Engineer: The target is a helix-turn-helix protein from Bradyrhizobium: MARWKQSWSEEDLNRLRKLAGTKPVTTIAKELGRTTGTVLAKAIEQKLPVIYRNERTPQRQAAR

The starting antibody Fv, numbered sequentially along each chain, is: VH: EVKLEESGGGLVQPGGSMKLSCVASGITFSDYWMSWVRQSPEKGLEWVAEIRNKANGYATHYAASVKGRFTISRDDSKSSVYLQMNNLRPEDTGIYYCTTLVIGSTFKIYWGQGTSLTVSS VL: DIVLTQSPASLAVSLGQRATISCRASESDDPDIITAVNWFQQRPGQPPKLLIYADDMLASGVPARFSGSGSGTDFSLNIHPMEEDDTAMYFCQQGTNYPYTFGGGTKLEIK

Co-folded model of the target and the binder:
């Protein structure tokens, strides 16, 4: 079963706690291999900070 | 219950000015970012501007179509957000909504009922 | 800008059947630009109402017959079973990237 449908282990929760508030939830979801909705719902449940906007989205590669 | 109430719309000639207001209740207003979104038959729904809370430096962002003409501002003591609109054009015509994303025990996006702006000769 | 393209522009569905509305987000070369889509219902003379957030999460107070799916650039809203009260305009929206953008809308009505 895909990880994004699984329950959250303590290890997974600790990773979320470290990342929440430092990166957009979309980026956290990609890093954790989970859906954006799953990560957002868990962060809300755990009363963690949420960055919903992609404010720190660098250009992929600077043109030389 | 969260309520957003817009006011200040009306009829204005091209090149004119208008200021919209939105009063919020049922939230701790100073914690939230506020946006304006407009709707017209020709362009549909279009985001206009956003102002962040104090913790984020009251930073502002604008759609390209309004940058330099519109100014979003807020007064946290009045739980209010404003949109000063200068040098108005016919394409600015529409219904203007104030909106806010609230993340608390759930994820909600609140909208007011809207205020109508008509820019016509 | 992330352009959201909805299809179809108009859809008629029989009572009790399934309605499916699609939303496609324009692609970005930046792997850090990740789009999450919300779905709104709008009845005449009313502001939009949130149905689905973050692609597939059911908003509070919304009936379970509404569901969302998709990821990346392809998203859909499903309504099953279709009920009379579902006649409205439906919009997809992204608020994760500036400027925030909306799809062009889909008119849904009973066949």
């Amino acid at each position: 079963m895909a990880r994004w449908k699984q329950s959250w282990s303590e290890e997974d929760l600790n990773r979320l706690r470290k990342l929440a508030g430092t990166k957009p939830v979309t980026t956290i979801a990609k890093e954790l291999g989970r859906t954006t909705g799953t990560v957002l719902a868990k962060a809300i449940e755990q009363k963690l900070p949420v960055i919903y906007r992609n404010e720190r989205t660098p250009q992929r590669q600077a043109a030389r | 219950e969260v309520k957003l109430e817009e006011s200040g719309g009306g009829l204005v000639q091209p090149g004119g000015s208008m200021k919209l207001s939105c009063v919020a209740s049922g939230i701790t207003f100073s914690d939230y970012w506020m946006s304006w979104v407009r709707q017209s038959p020709e362009k549909g729904l279009e985001w206009v501007a956003e102002i962040r809370n104090k913790a984020n430096g009251y930073a502002t962002h604008y759609a390209a179509s309004v940058k330099g003409r519109f100014t979003i501002s807020r007064d946290d003591s009045k739980s209010s957000v404003y949109l000063q609109m200068n040098n108005l054009r016919p394409e600015d015509t529409g219904i203007y909504y104030c909106t806010t994303l609230v993340i608390g025990s759930t994820f909600k996006i609140y909208w007011g009922q809207g205020t109508s702006l008509t820019v016509s000769s | 800008d992330i352009v959201l393209t909805q299809s179809p522009a108009s859809l008629a569905v029989s009572l009790g059947q399934r309605a499916t509305i699609s939303c496609r987000a324009s692609e970005s070369d930046d792997p850090d630009i990740i789009t999450a889509v919300n779905w709104f219902q709008q009845r005449p003379g009313q502001p939009p109402k949130l149905l689905i957030y973050a692609d597939d999460m059911l908003a509070s107070g919304v009936p379970a017959r509404f569901s969302g799916s998709g990821s990346g650039t392809d998203f859909s809203l499903n309504i099953h079973p279709m009920e009379e009260d579902d006649t409205a305009m439906y919009f997809c929206q992204q608020g994760t990237n500036y400027p925030y953008t909306f799809g062009g809308g889909t008119k849904l009505e009973i066949k």

Analyst: All structures and outcomes here are computed predictions, not measurements.

Engineer: What happens with heavy-chain L101->T plus light-chain T35->L and T96->S?

Analyst: This mutant underperforms badly in silico, so the starting design remains the parent sequence. Heavy-chain L101 in CDR-H3 and light-chain T96 in CDR-L3 both rest against target Y52, and their smaller replacements lose that packing, although the serine keeps the hydrogen bonds to target N54. Light-chain L35 only grazes target T26. Stripping nonpolar surface from around the target tyrosine is the likely cost.

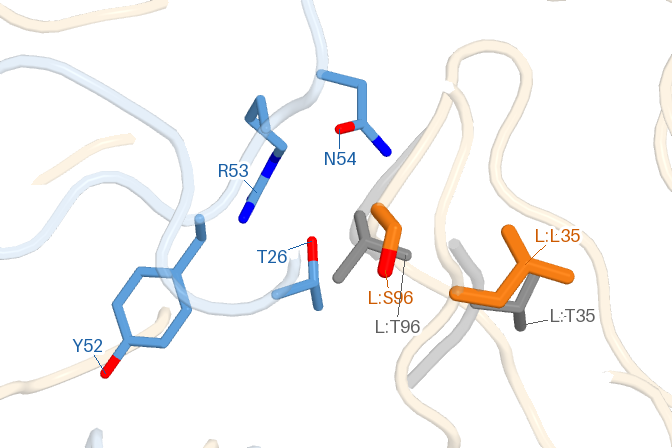
Light-chain T96->S and T35->L near target T26, Y52, R53 and N54, with old side chains gray, new ones orange and target residues blue. Here and below, any dashes link polar atoms that lie close in one sampled model; only those that persist from model to model count as bonds in the text.

Engineer: And swapping aromatics, heavy-chain F107->Y and light-chain Y53->F?

Analyst: The pair underperforms in silico and is dropped. Either ring at light-chain framework position 53 covers target L40. In CDR-H3, however, the new tyrosine leaves target L40 and Y52 for I44 as the pose moves. Its hydroxyl may fit poorly where phenylalanine sits.

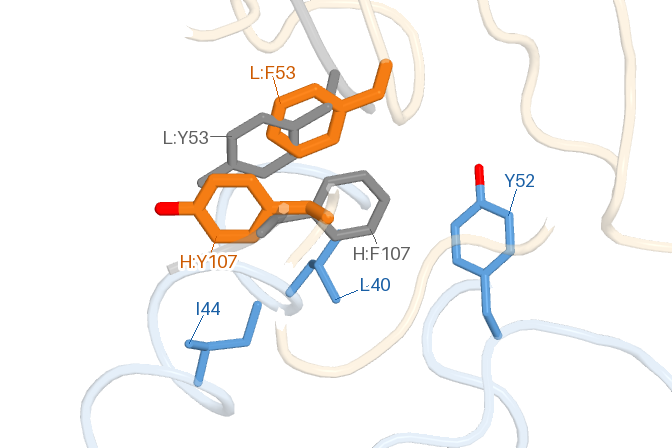
Heavy-chain F107->Y and light-chain Y53->F with target L40, I44 and Y52.

Engineer: What about light-chain P31->A and T35->I, in CDR-L1?

Analyst: That outperforms in silico and becomes the parent sequence. The alanine gives up proline's faint contact with target K30, the isoleucine brushes target T26, and the pose adjusts. Such marginal contacts don't explain the gain.

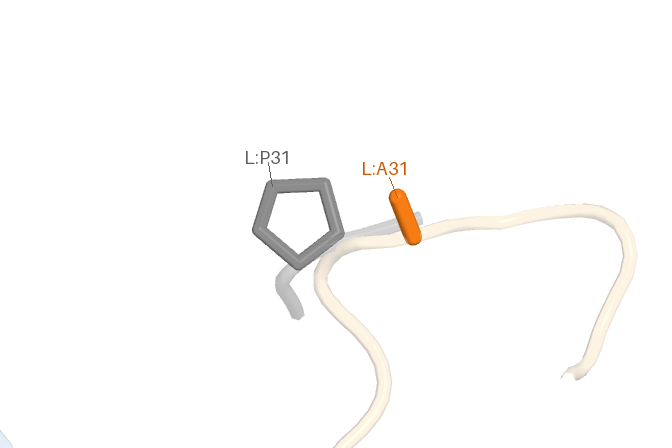
Light-chain P31->A, with the old binder overlaid on the new pose and no target residue near enough to draw.

Engineer: How do heavy-chain W33->M, I103->L and G104->Q fare?

Analyst: They underperform in silico and aren't kept. In CDR-H1, methionine hardly reaches target R53, which tryptophan's broad ring supports. In CDR-H3, leucine trades target I44 and V50 for Y52, and glutamine adds a backbone hydrogen bond to that tyrosine. Meanwhile heavy-chain L101 and F107 and light-chain N38 all lose it, which may outweigh the additions.

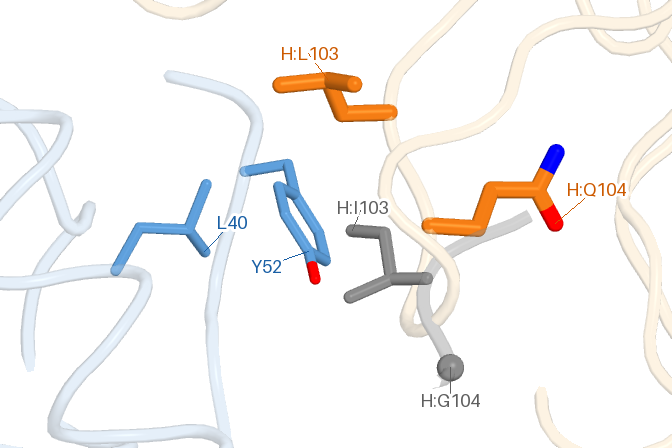
Heavy-chain I103->L and G104->Q with target L40 and Y52, the old binder overlaid on the new pose.

Engineer: Light-chain I33->P, Y53->K and Y100->M?

Analyst: In silico this mutant underperforms, so the parent sequence stays. The old residues touch target R56, L40 and R53 respectively, while none of the replacements holds a steady contact. Losing two aromatic surfaces plausibly hurts, but no change is isolated.

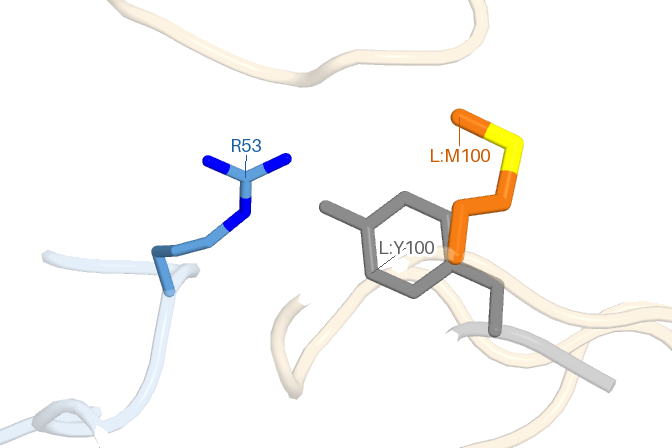
Light-chain Y100->M beside target R53.

Engineer: What of heavy-chain T106->G with light-chain Y100->I?

Analyst: Together they outperform in silico, and both are carried forward. The CDR-L3 isoleucine still lies against target R53 without tyrosine's hydrogen bond, and in the shifted pose the backbone of light-chain G95 bonds to that arginine. Heavy-chain position 106 skims target I44 either way, though glycine may let CDR-H3 settle differently.

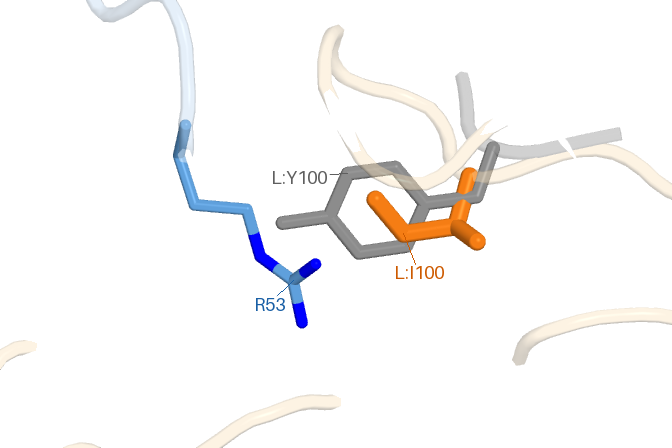
Light-chain Y100->I beside target R53.

Engineer: And heavy-chain R52->Y with light-chain Y98->Q?

Analyst: This one underperforms in silico and is set aside. CDR-H2 exchanges its salt bridge with target E55 for a hydrogen bond to target R53, probably a poor trade. Light-chain Q98 keeps the tyrosine's contact with target R53, but light-chain I100 loses its own.

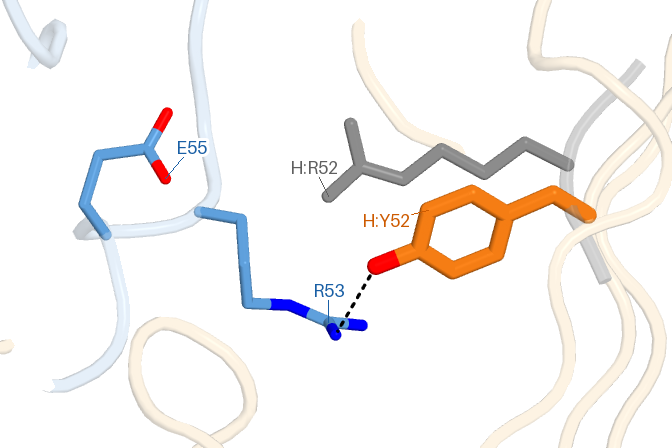
Heavy-chain R52->Y with target R53 and E55.

Engineer: How about heavy-chain G104->T with light-chain M57->A and I100->Y?

Analyst: It ties in silico with the parent sequence, which stays. Tyrosine restores a hydrogen bond to target R53, and heavy-chain position 104 still just grazes target I44. In CDR-L2, alanine meets target G37 as methionine does, while light-chain A54 and D56 gain hydrogen bonds to target G37 and T35. These extra bonds bring no evident benefit.

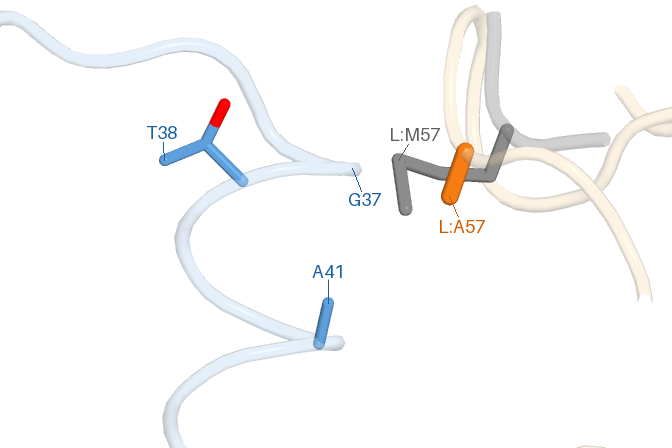
Light-chain M57->A near target G37, T38 and A41.

Engineer: Heavy-chain L101->D with light-chain D29->Q and D30->W?

Analyst: The combination underperforms in silico and is discarded. The new aspartate forms a salt bridge with target R53, but target Y52 loses both the leucine's packing and its hydrogen bond from light-chain N38. Neither new CDR-L1 residue engages the target steadily. A charge pair seems not to replace that hydrophobic contact.

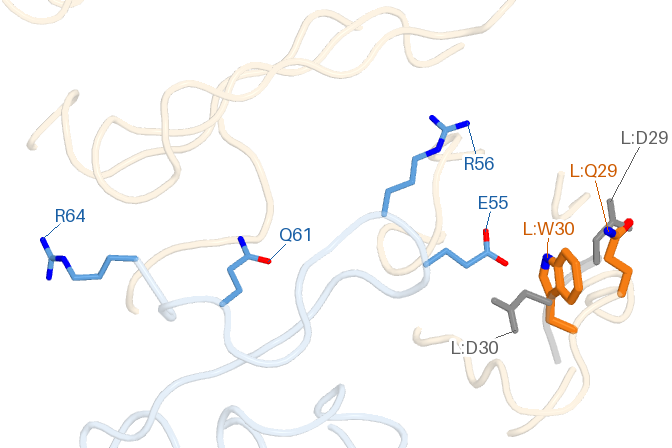
Light-chain D30->W and D29->Q with target E55, R56, Q61 and R64.

Engineer: What comes of heavy-chain F107->D with light-chain I33->M and G95->Y?

Analyst: It underperforms in silico by a wide margin, and nothing is kept. Aspartate abandons target L40 and Y52, and heavy-chain L101 and I103 lose their packing too. Light-chain Y95 reaches target L40 and bonds through its backbone to target Y52 instead of R53, while light-chain position 33 stays peripheral. The new charge, the added bulk or both may dislodge CDR-H3.

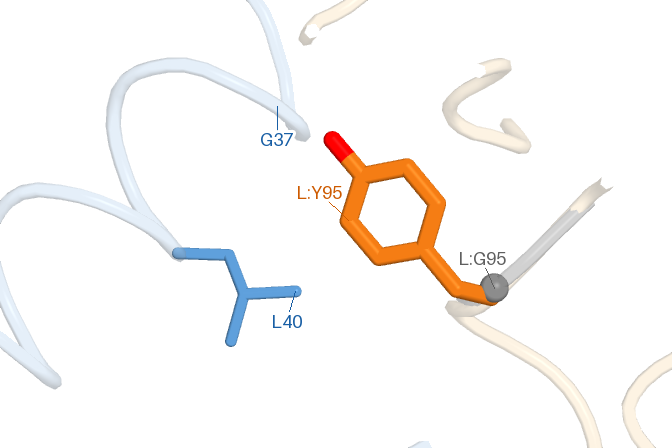
Light-chain G95->Y with target G37 and L40, the old binder overlaid on the new pose.

Engineer: And light-chain A31->P with G95->D?

Analyst: The result is about level in silico, leaving the parent sequence unchanged. Light-chain position 31 has no lasting contact either way. The aspartate keeps the backbone bond to target R53 and adds packing and a hydrogen bond with target Y52. Heavy-chain L101 and light-chain N38 release that tyrosine, so gains and losses may cancel.

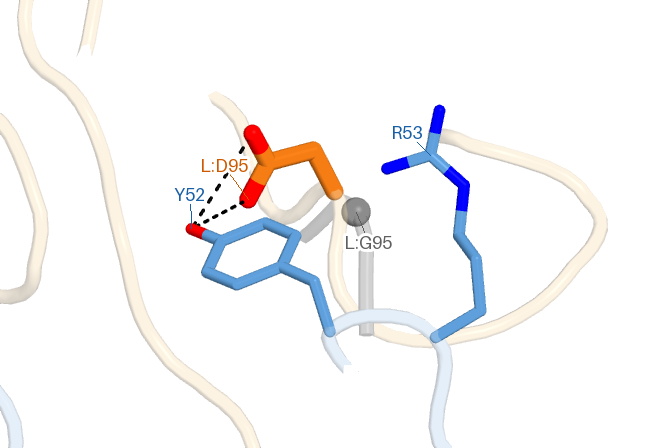
Light-chain G95->D with target Y52 and R53.

Engineer: What about heavy-chain N56->D with light-chain M57->A and Y98->T?

Analyst: This mutant outperforms in silico and takes over as the parent sequence. The CDR-L3 threonine hydrogen-bonds to target R53, where tyrosine only packs. Alanine keeps the contact with target G37, and light-chain A54 again bonds to that glycine backbone to backbone, perhaps because a smaller neighbour allows a closer approach. Heavy-chain position 56 makes no steady contact before or after. The credit can't be divided, though light-chain M57->A also appears in an earlier tie.

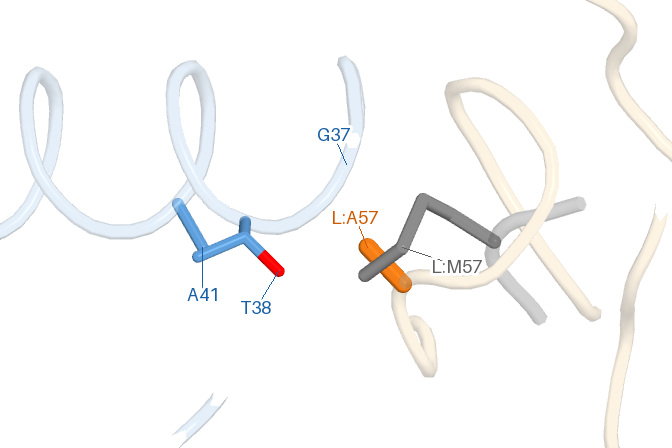
Light-chain M57->A beside target G37, T38 and A41.

Engineer: Heavy-chain S105->T with light-chain I100->Y?

Analyst: In silico it roughly matches the parent sequence and isn't adopted. Heavy-chain position 105 brushes target I44 either way. Tyrosine again adds a hydrogen bond to target R53 with no net gain, while heavy-chain I103 slips off target V50.

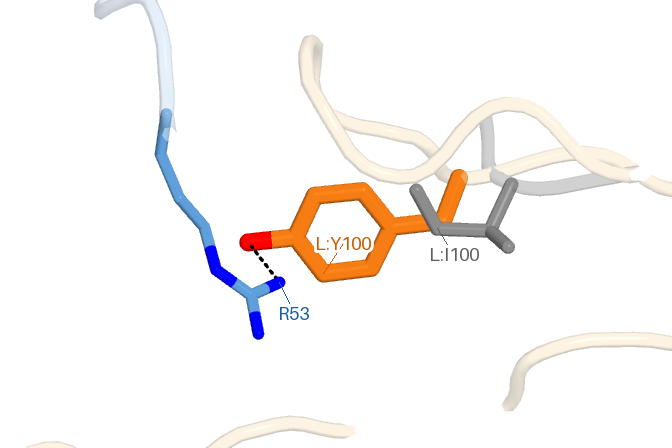
Light-chain I100->Y beside target R53.

Engineer: How do heavy-chain N53->P and F107->V do with light-chain D56->Y?

Analyst: They underperform in silico and are dropped. Valine, probably too short, loses target L40 and Y52 and only grazes I44. The CDR-L2 tyrosine gives up aspartate's hydrogen bond to target T35 to lie against target T38 and A41. Heavy-chain position 53 has no stable contact in either form.

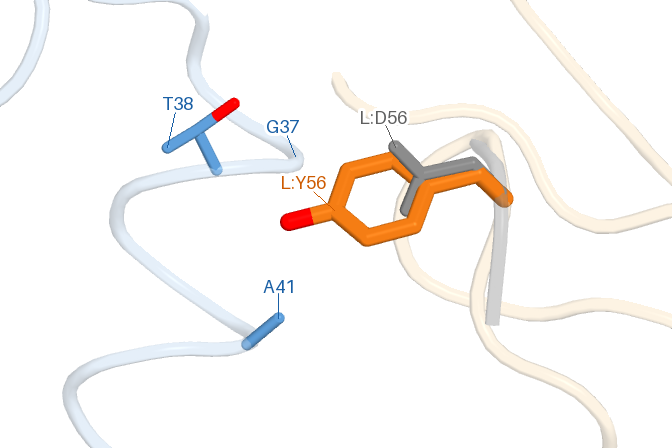
Light-chain D56->Y with target G37, T38 and A41, the old binder overlaid on the new pose.

Engineer: And heavy-chain E50->L with light-chain T96->I?

Analyst: That mutant underperforms severely in silico, so the parent sequence stands. Its pose is too uncertain to assign new contacts. Leucine cannot reproduce glutamate's salt bridge with target R53, and isoleucine might crowd threonine's place beside target Y52 and N54. Either could be responsible.

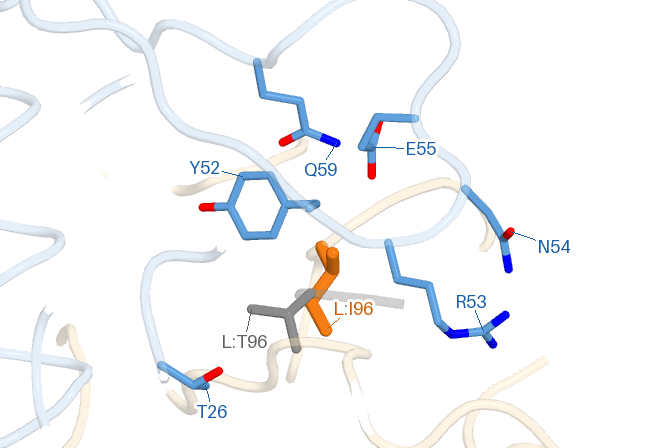
Light-chain T96->I with target T26, Y52, R53, N54, E55 and Q59.

Engineer: Which design is best overall?

Analyst: The one carrying heavy-chain N56->D and T106->G with light-chain P31->A, T35->I, M57->A, Y98->T and Y100->I. It far outperforms the starting design in silico, with a confidently predicted interface: VH: EVKLEESGGGLVQPGGSMKLSCVASGITFSDYWMSWVRQSPEKGLEWVAEIRNKADGYATHYAASVKGRFTISRDDSKSSVYLQMNNLRPEDTGIYYCTTLVIGSGFKIYWGQGTSLTVSS VL: DIVLTQSPASLAVSLGQRATISCRASESDDADIIIAVNWFQQRPGQPPKLLIYADDALASGVPARFSGSGSGTDFSLNIHPMEEDDTAMYFCQQGTNTPITFGGGTKLEIK

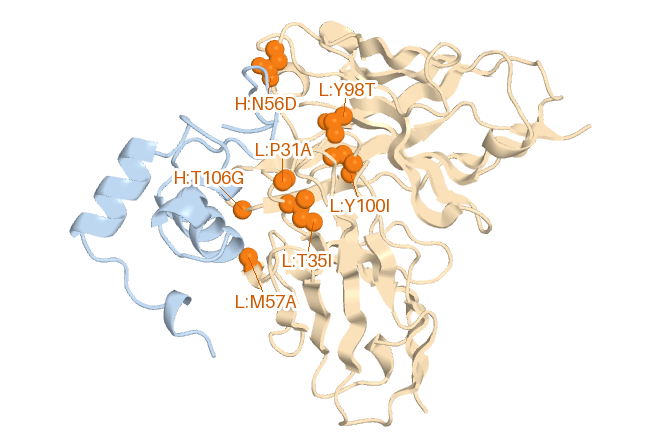
The whole final complex, target pale blue and binder pale orange, with side chains that differ from the start as orange spheres.

Engineer: What does this target want from a binder?

Analyst: Since the changes come in groups, each position's preference is an inference. The predictions favor hydrophobic heavy-chain L101, I103 and F107 over target L40, I44, V50 and Y52, supported by a ring at light-chain 53 and by light-chain T96, which also bonds to target N54. Around target R53 they favor aromatic W33 and acidic E50 on the heavy chain, a small hydrogen-bonding residue at light-chain 98, and isoleucine or tyrosine at light-chain 100. Basic heavy-chain R52 complements target E55, and alanine suffices at light-chain 57 against target G37.

They disfavor polar residues at heavy-chain 101, smaller or more polar ones at heavy-chain 107, a large ring at light-chain 95, and removing either salt bridge. New polar contacts that cost existing hydrophobic packing generally bring no predicted advantage.